Designing a nanobody against a VapC toxin

The target is a VapC toxin protein from a hydrothermal vent metagenome, and the sequence shown may be just one domain of it. VapC proteins are generally the ribonuclease partners in toxin–antitoxin systems.

Target sequence: MNDVVMLDTNICSYIMRGASQSLKSHLMNARQDSLCISSIVLAEIEYGVAKSPKHQQAVNAFLKMVNIAEFDYSAAKHYGEIRHLLTAQGNIIGSNDLLIAAHSRSYGAVLVTNSMKKFARVPGLQLENWVEPKFIS

The binder is a nanobody, a single antibody domain with the binding loops CDR1, CDR2 and CDR3.

Starting design: QVQLQESGGGLVQAGGSLRLSCVASGRSVDEAKNVWFRQAPGKERKFVAAIILLFTEYAESVKGRFTISRDNAKNTVHLQMNSLKPEDTAVYYCHSVELKKGPEYWGKGTQVTVSS

The predicted pose of the binder on its target:
């Protein structure tokens, strides 16, 4: 199975801190999953390192374990479509979140986030929350 | 290419301790999920313990007795085995798996024998 899984910045932070038993379960059960982050998420992580250089070592270890996807032309096309739609509906989300959502949708990836309600506004975006236990209503 | 080499096995009396080491080359131990498995004679290879980043997991039969750890400076994964029982007798294998798609690697194994 070669499904692409993209992580948002908060999920990356949970992983680097060793937080969440649900995250532990997903990571321990991953065997050939392709974990990926957008270059937009990388930019947010690098800002965190610039503010607090003591985190560099943890970031280096984490980045060895994930693929980095460059925000490209296809992602930019999805961005334009999503931004127009959400603006027209009065449902805009934050600038970086919008870029991340567009990137994940352009890949057909599952976006892993704990901000489910925010990203659920984006049509055609596949979402999972690895931080809380799965409760299906 | 990645190579894994186990050491630290041997013969020990029940209640004793051993510390296994798995030295990696060709890959940093902090960039993979590192796992210990064991295989008793005539049985299937079974999970013992795993470490990834700051997360660890143990088989129920070894919780509280075994501790997995990682020494990044020496590129080594350890398994500290305390309160050993005869049923812990097995060949112990270290195993390295990338979360990025790539090959798995196995060590050659080290024998642990616990006498009653």
């Amino acid at each position: 199975m070669n499904d692409v899984v993209m992580l948002d910045t908060n999920i990356c932070s949970y992983i680097m801190r060793g937080a969440s038993q649900s995250l532990k379960s997903h990571l321990m059960n991953a065997r050939q999953d392709s974990l990926c982050i957008s270059s937009i998420v990388l930019a947010e992580i690098e800002y965190g390192v610039a503010k607090s250089p003591k985190h560099q070592q943890a970031v280096n270890a984490f980045l060895k374990m994930v693929n980095i996807a460059e925000f490209d032309y296809s992602a930019a096309k999805h961005y334009g479509e999503i931004r127009h739609l959400l603006t027209a509906q009065g449902n805009i989300i934050g600038s970086n979140d919008l870029l991340i959502a567009a990137h994940s949708r352009s890949y057909g990836a599952v976006l892993v986030t704990n901000s489910m309600k925010k990203f659920a506004r984006v049509p055609g975006l596949q979402l999972e929350n690895w931080v809380e236990p799965k409760f299906i209503s | 290419q990645v190579q894994l080499q186990e050491s630290g096995g041997g013969l020990v009396q029940a209640g004793g301790s051993l510390r296994l080491s798995c030295v990696a080359s060709g890959r940093s131990v902090d960039e993979a999920k590192n796992v210990w498995f064991r295989q008793a004679p005539g049985k299937e290879r079974k999970f013992v313990a795993a470490i990834i980043l700051l997360f660890t997991e143990y088989a129920e039969s070894v919780k509280g007795r075994f501790t997995i750890s990682r020494d990044n400076a020496k590129n080594t994964v350890h398994l500290q085995m305390n309160s050993l029982k005869p049923e812990d007798t097995a060949v112990y294998y270290c195993h390295s798996v990338e979360l990025k798609k790539g090959p798995e690697y196995w060590g050659k194994g080290t024998q642990v024998t616990v006498s009653s």

Residues are numbered sequentially along each chain, without an antibody numbering scheme. Everything said here about binding, structures and outcomes alike, comes from computed predictions and has not been measured.

The site on the target includes a helical stretch from Y14 to R17, a loop from G18 to S20, a helix bearing L23, K24, L27 and M28, and a polar loop from R31 to D33. Another helix, from A61 to M65, leads through V66 to the strand residue N67.

In the starting design, the binder's CDR1 reaches target M28 and K64. CDR2 lies across the target's hydrophobic L27, M28 and M65 and extends to G18 and K24, while CDR3 meets the segment from K64 to N67. Each variant is made from the best design so far, called the reference, and compared with it. Substitutions are always in the binder.

Variant 1. What happens when L54R in CDR2 and E104S in CDR3 together make the binder more positive? Result: predicted affinity is about the same, and the starting design remains the reference. Binder L54 rests against target G18, whereas R54 lies against neighboring R17. Binder E104 only grazes target Q32, and S104 makes no lasting contact. Binder F55 also loses touch with target A19. Both substituted positions seem peripheral, though opposing effects could be cancelling.

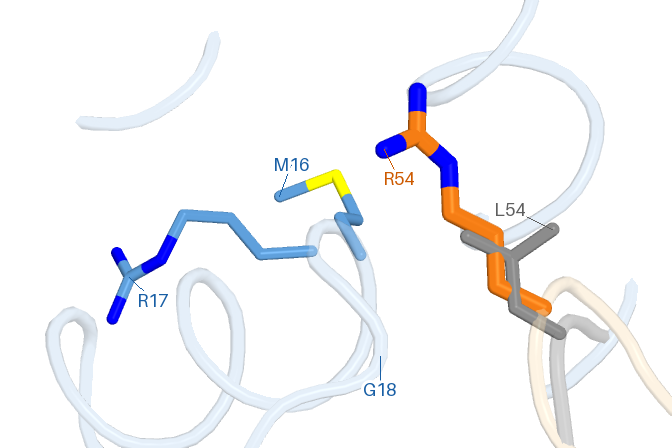
L54R is shown near target M16, R17 and G18, with the old side chain in gray, the new one in orange and the target's residues in blue. In every panel, a dashed line is a polar contact in that particular model; the description keeps to bonds found in a majority of the models.

Variant 2. Does an acidic side chain in CDR2, introduced by T56E, make a difference? Result: the variant scores level with the reference and is set aside. Binder T56 hydrogen-bonds to target K24 through its own backbone, and E56 does likewise. The new carboxylate forms no salt bridge, and binder L99 loses its contact with target M65. A bond made by the main chain can survive a change of side chain, which probably explains the tolerance.

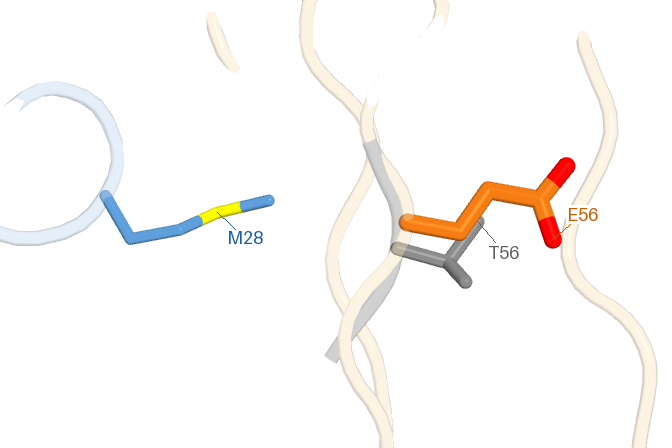
T56E is shown with target M28.

Variant 3. Can histidine stand in for lysine in CDR3, as K100H? Result: predicted affinity is lower, so the lysine stays. Binder K100 hydrogen-bonds to the backbone of target K64 and lies along M65, V66 and N67. With H100, the prediction yields no reliable binding arrangement, so the new contacts cannot be described. A shorter, mostly uncharged ring may be unable to match lysine's reach, but that is only an inference.

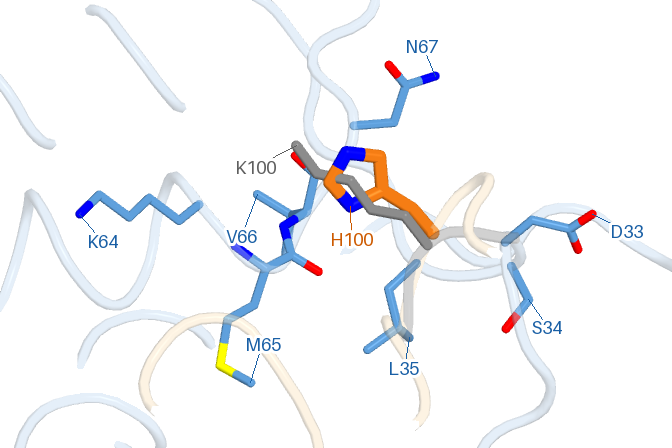
K100H is shown with target D33, S34, L35 and K64 to N67.

Variant 4. What follows when G102N gives a CDR3 glycine a small polar side chain? Result: this variant scores above the reference and replaces it. Binder G102 has no persistent contact, but N102 hydrogen-bonds to the backbone of target Q32 and rests against D33. Binder V97 now meets target Q32 and binder K100 packs against target K64, although binder F55 loses target A19. The amide seems well suited to this polar target loop, and replacing a flexible glycine may also steady CDR3.

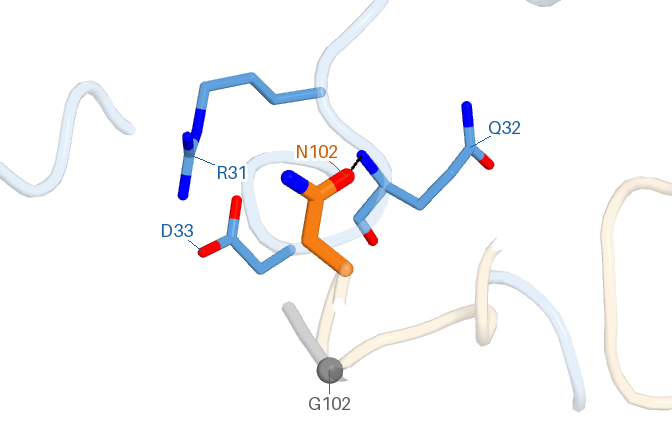
G102N is shown with target R31, Q32 and D33.

Variant 5. How does the design respond to an aromatic ring in CDR3, from L99F? Result: predicted affinity is much higher, and F99 joins N102 in the reference. Leucine and phenylalanine touch the same target residues, Q32, K64 and M65, so the identity of the partners does not explain the gain. The broader, flatter ring plausibly covers the methionine and the nonpolar parts of the glutamine and lysine more fully.

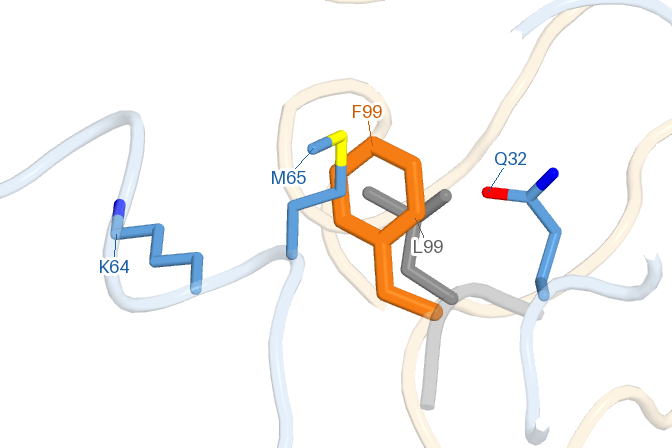
L99F is shown with target Q32, K64 and M65.

Variant 6. Does it matter if S28P stiffens the backbone of CDR1? Result: the prediction hardly changes, and the serine is kept. Neither serine nor proline at binder position 28 stays in contact with the target. Nearby, binder E31 picks up packing against target K64, without evident benefit. The loop appears to accommodate proline here without depending on it.

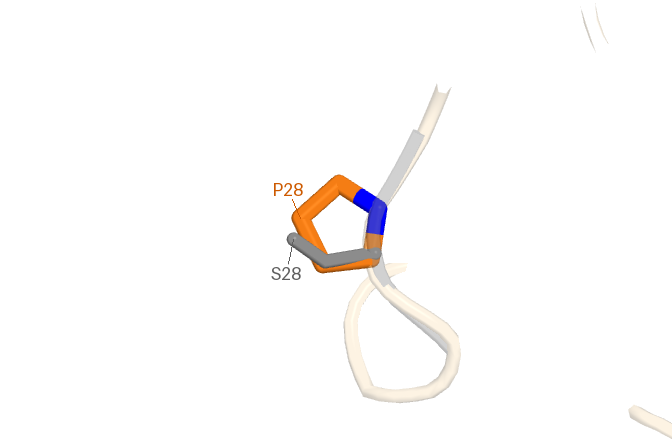
S28P is shown, with no target residue close enough to be drawn.

Variant 7. What about adding a hydroxyl to CDR1 with A32S? Result: the variant and the reference score alike, so the reference stands. Binder A32 makes no sustained contact with the target, and neither does S32. A hydroxyl needs a partner to contribute to an interface, and this one finds none on the target.

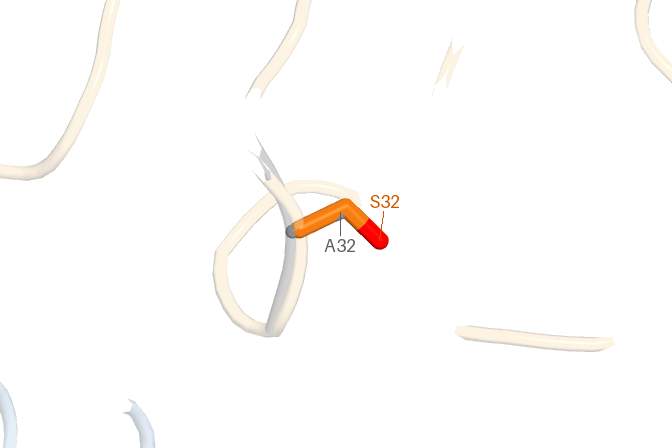
A32S is shown, with no target residue near enough to appear.

Variant 8. How does N102H, which trades the CDR3 amide for an imidazole ring, compare? Result: it scores below the reference, and N102 is retained. Binder H102 hydrogen-bonds to target D33 but gives up the asparagine's packing on Q32 and its bond to that residue's backbone. Binder V97 also loses target Q32, and binder K100 loses its main-chain hydrogen bonds to target Q32 and N67. Binder E31 gains contact with target K64. The larger ring seems to shift CDR3 away from target Q32, at a cost that the new contacts do not repay.

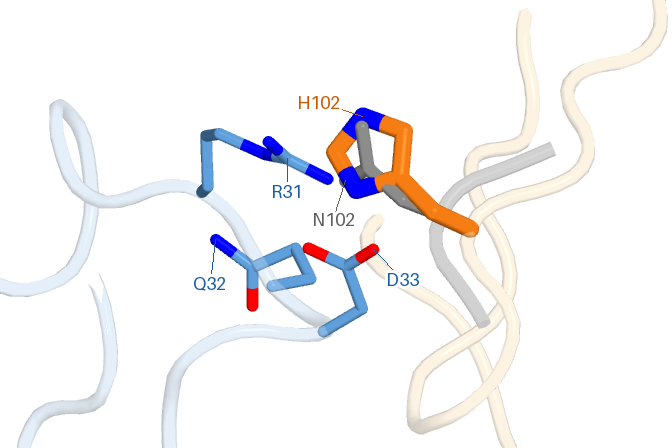
N102H is shown with target R31, Q32 and D33.

Variant 9. What comes of moving a negative charge along CDR3, with E98Q and P103E together? Result: predicted affinity is higher, and both substitutions enter the reference. The contacts do not account for this. Binder position 98 only brushes target Q32 before and after, position 103 has no regular partner in either form, and binder K100 loses its main-chain bond to target N67. A change in loop shape or charge distribution is possible, but neither substitution can be credited alone.

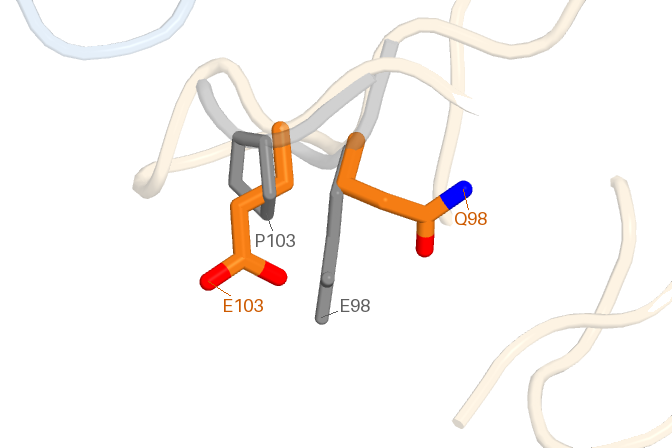
E98Q and P103E are shown, with no target residue within drawing range.

Variant 10. What is the effect of D30N, which neutralizes an acid in CDR1 while keeping its shape? Result: predicted affinity is essentially unchanged, and D30 stays. Binder D30 both packs against target K64 and forms a salt bridge with it, while N30 keeps only the packing. That salt bridge appears to contribute little, as is common when surrounding water competes for charged groups.

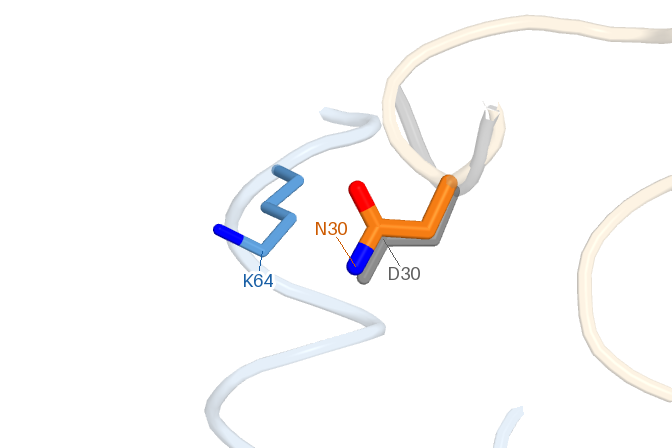
D30N is shown with target K64.

Variant 11. How do two leucines fare, placed by I52L in CDR2 and F99L in CDR3? Result: the pair scores below the reference, and neither is adopted. Binder L52 keeps the isoleucine's contacts with target M28 and M65 and adds L27. Binder L99 touches target Q32, K64 and M65, just as F99 does. Elsewhere, packing is lost between binder D30 and target K64, binder L53 and target F62, and binder F55 and target A19. Given variant 5, removing the ring is a likely cause, but the effect of I52L cannot be separated out.

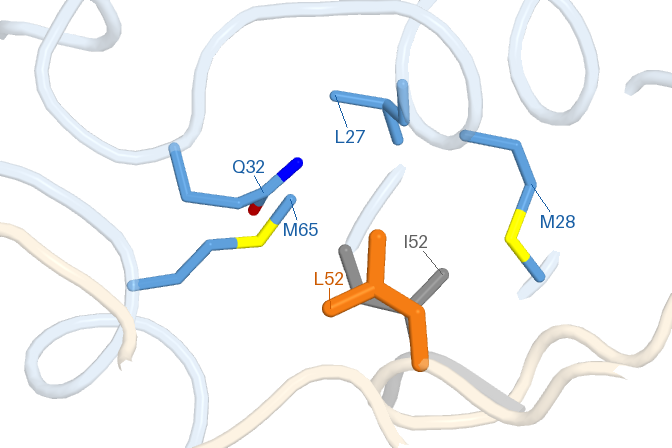
I52L is shown with target L27, M28, Q32 and M65.

Variant 12. Is there room for a hydroxyl on the CDR3 ring, as in F99Y? Result: the variant scores on a par with the reference, which keeps F99. Binder Y99 still covers target K64 and M65 but no longer packs on Q32. Meanwhile binder I52 gains target L27, and binder L53 gains target I15. Taken with the leucine variants, this suggests that an aromatic ring is the useful feature, with or without the hydroxyl.

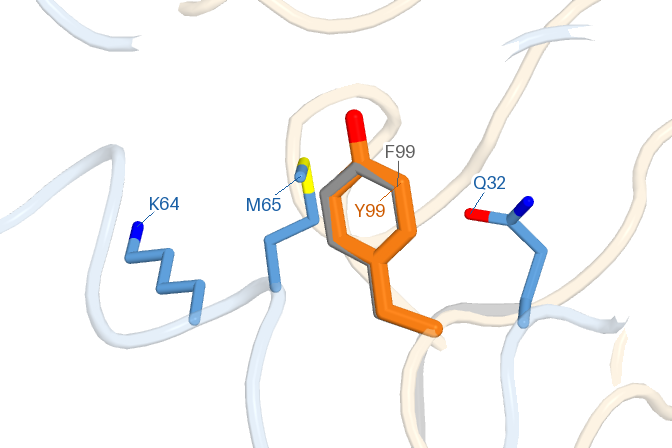
F99Y is shown with target Q32, K64 and M65.

Variant 13. What does a proline near the start of CDR3, from V97P, do? Result: predicted affinity is far lower, and the valine remains. Binder P97 touches target Q32 as V97 does, so the visible losses lie further along the loop. Binder F99 leaves target K64, and binder N102 loses both target R31 and its hydrogen bond to the Q32 backbone. Proline restricts the main chain and lacks an amide hydrogen, so it probably distorts the loop that positions these residues.

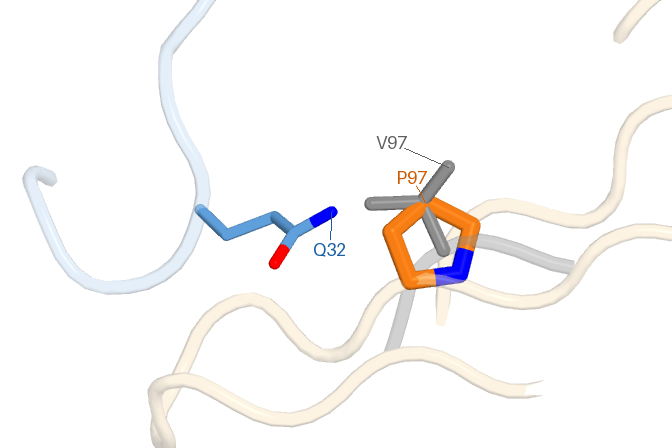
V97P is shown with target Q32.

Variant 14. What if K100G removes a CDR3 side chain altogether? Result: the variant scores far below the reference and is dropped. In the reference, binder K100 hydrogen-bonds to the backbone of target L63 and runs along K64, M65, V66 and N67. G100 preserves only the bond between its own backbone and that of target Q32. Binder D30 also stops packing on target K64, and binder N102 on target R31 and Q32. Together with K100H, this points to a need for lysine's long chain and terminal amine, though glycine's flexibility may add to the loss.

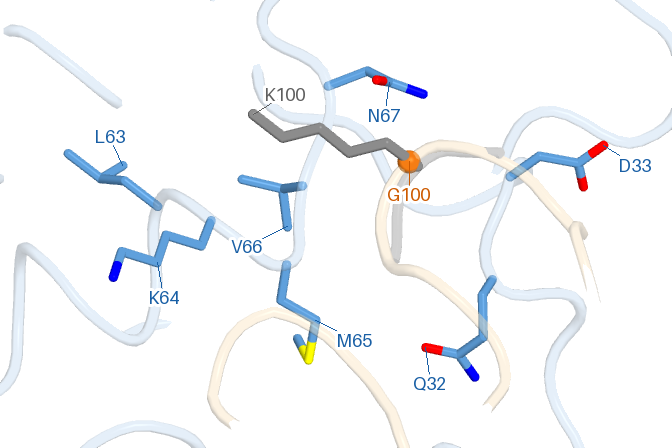
K100G is shown with target Q32, D33 and L63 to N67.

Variant 15. Can a small polar residue take the place of the CDR2 ring, as in F55T? Result: predicted affinity is much lower, so F55 is kept. The phenylalanine nestles among target I15, G18, A19, L23, K24 and L27, whereas threonine reaches only K24 and M28. Binder L54 loses target G18, and both the main-chain hydrogen bond from binder T56 and the salt bridge from binder E57 to target K24 disappear. Binder I52 does gain target L27. The ring appears to fill a largely hydrophobic pocket and to hold its CDR2 neighbors in place.

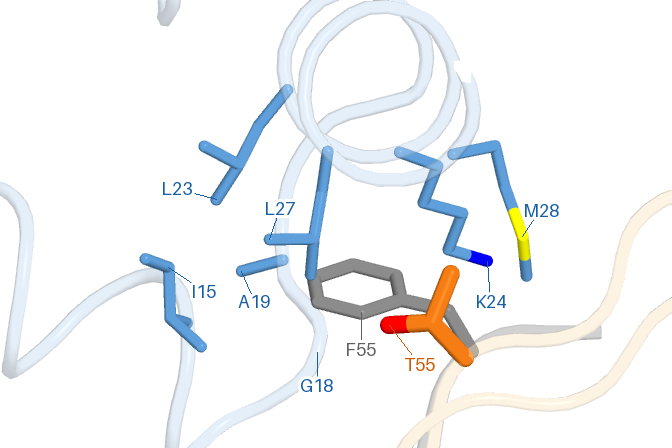
F55T is shown with target I15, G18, A19, L23, K24, L27 and M28.

Variant 16. How does the interface take two beta-branched residues, L54T in CDR2 and F99I in CDR3? Result: this combination scores far below the reference, and neither is carried forward. Binder L54 packs against target R17 and G18, but T54 merely skims G18. Binder I99 trades the ring's packing on target Q32, K64 and M65 for glancing contacts with D33, M65 and N67. Binder A50 loses target M28, binder F55 loses target A19, and binder K100 loses its main-chain bond to target Q32. The other variants at position 99 make the missing ring a likely contributor, but L54T may share the cost.

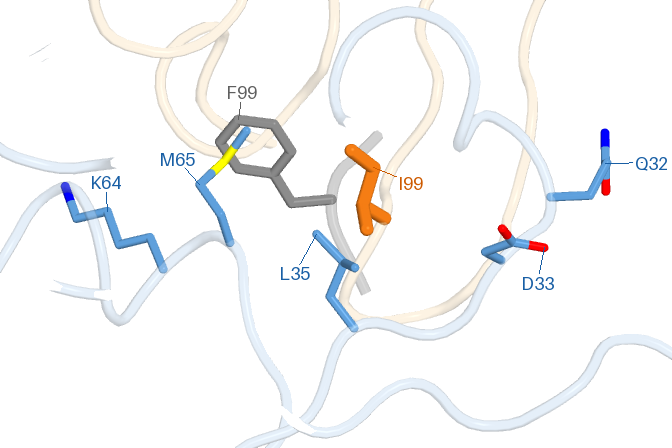
F99I is shown with target Q32, D33, L35, K64 and M65.

Variant 17. What happens when K33W puts a bulky aromatic residue in CDR1? Result: predicted affinity is far lower, and the reference is unchanged. Binder K33 lies against target M28 and hydrogen-bonds to its backbone. W33 loses that bond, although it packs on target L27 and M28 and hydrogen-bonds to Q32. Binder A50 and I52 both lose target M28, and binder D30 stops packing on target K64. The rigid indole probably crowds out neighbors that fit around the slender lysine.

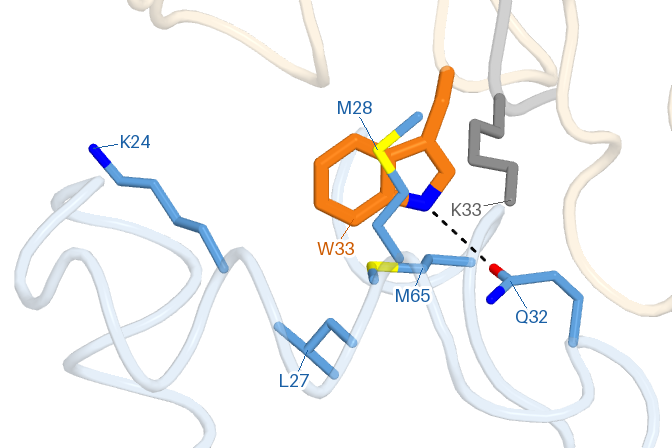
K33W is shown with target K24, L27, M28, Q32 and M65.

The best design overall is variant 9, which carries E98Q, L99F, G102N and P103E, all in CDR3. Its predicted affinity is much higher than that of the starting design, and its interface is modelled with confidence.

Final design: QVQLQESGGGLVQAGGSLRLSCVASGRSVDEAKNVWFRQAPGKERKFVAAIILLFTEYAESVKGRFTISRDNAKNTVHLQMNSLKPEDTAVYYCHSVQFKKNEEYWGKGTQVTVSS

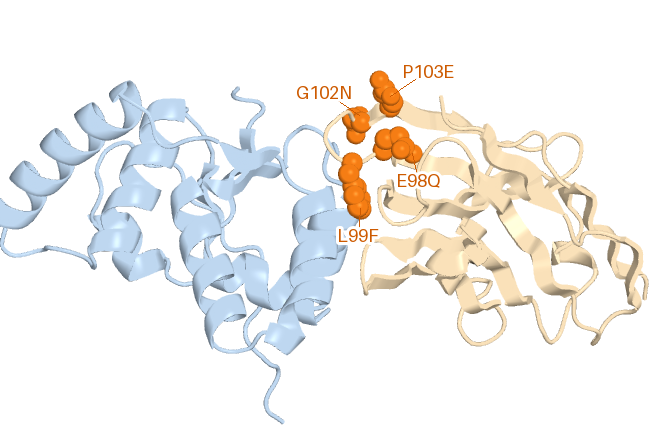
The whole final complex is shown with the target in pale blue, the binder in pale orange and the side chains that differ from the start as orange spheres.

For this target, the predictions favor two aromatic anchors on the binder. Phenylalanine at 55 occupies the pocket around target I15, L23 and L27, and phenylalanine or tyrosine at 99 covers target K64 and M65. Binder A50, I52 and L53 supply further nonpolar packing around target M28 and M65, though none was tested alone.

The favored polar side chains are those that reach the target's backbone: lysine at binder position 33 for target M28, lysine at 100 for the end of the helix at target L63 and K64, and asparagine at 102 for target Q32. Binder Q98 and E103 are favored as a pair, for reasons that remain unclear. Binder positions 28, 30, 32 and 56 tolerate the substitutions tried.

The predictions argue against shrinking either aromatic anchor, putting tryptophan at 33 or proline at 97, replacing the lysine at 100 with histidine or glycine, and using histidine at 102. A new contact appears to be of little use when it displaces the packing and backbone hydrogen bonds around it.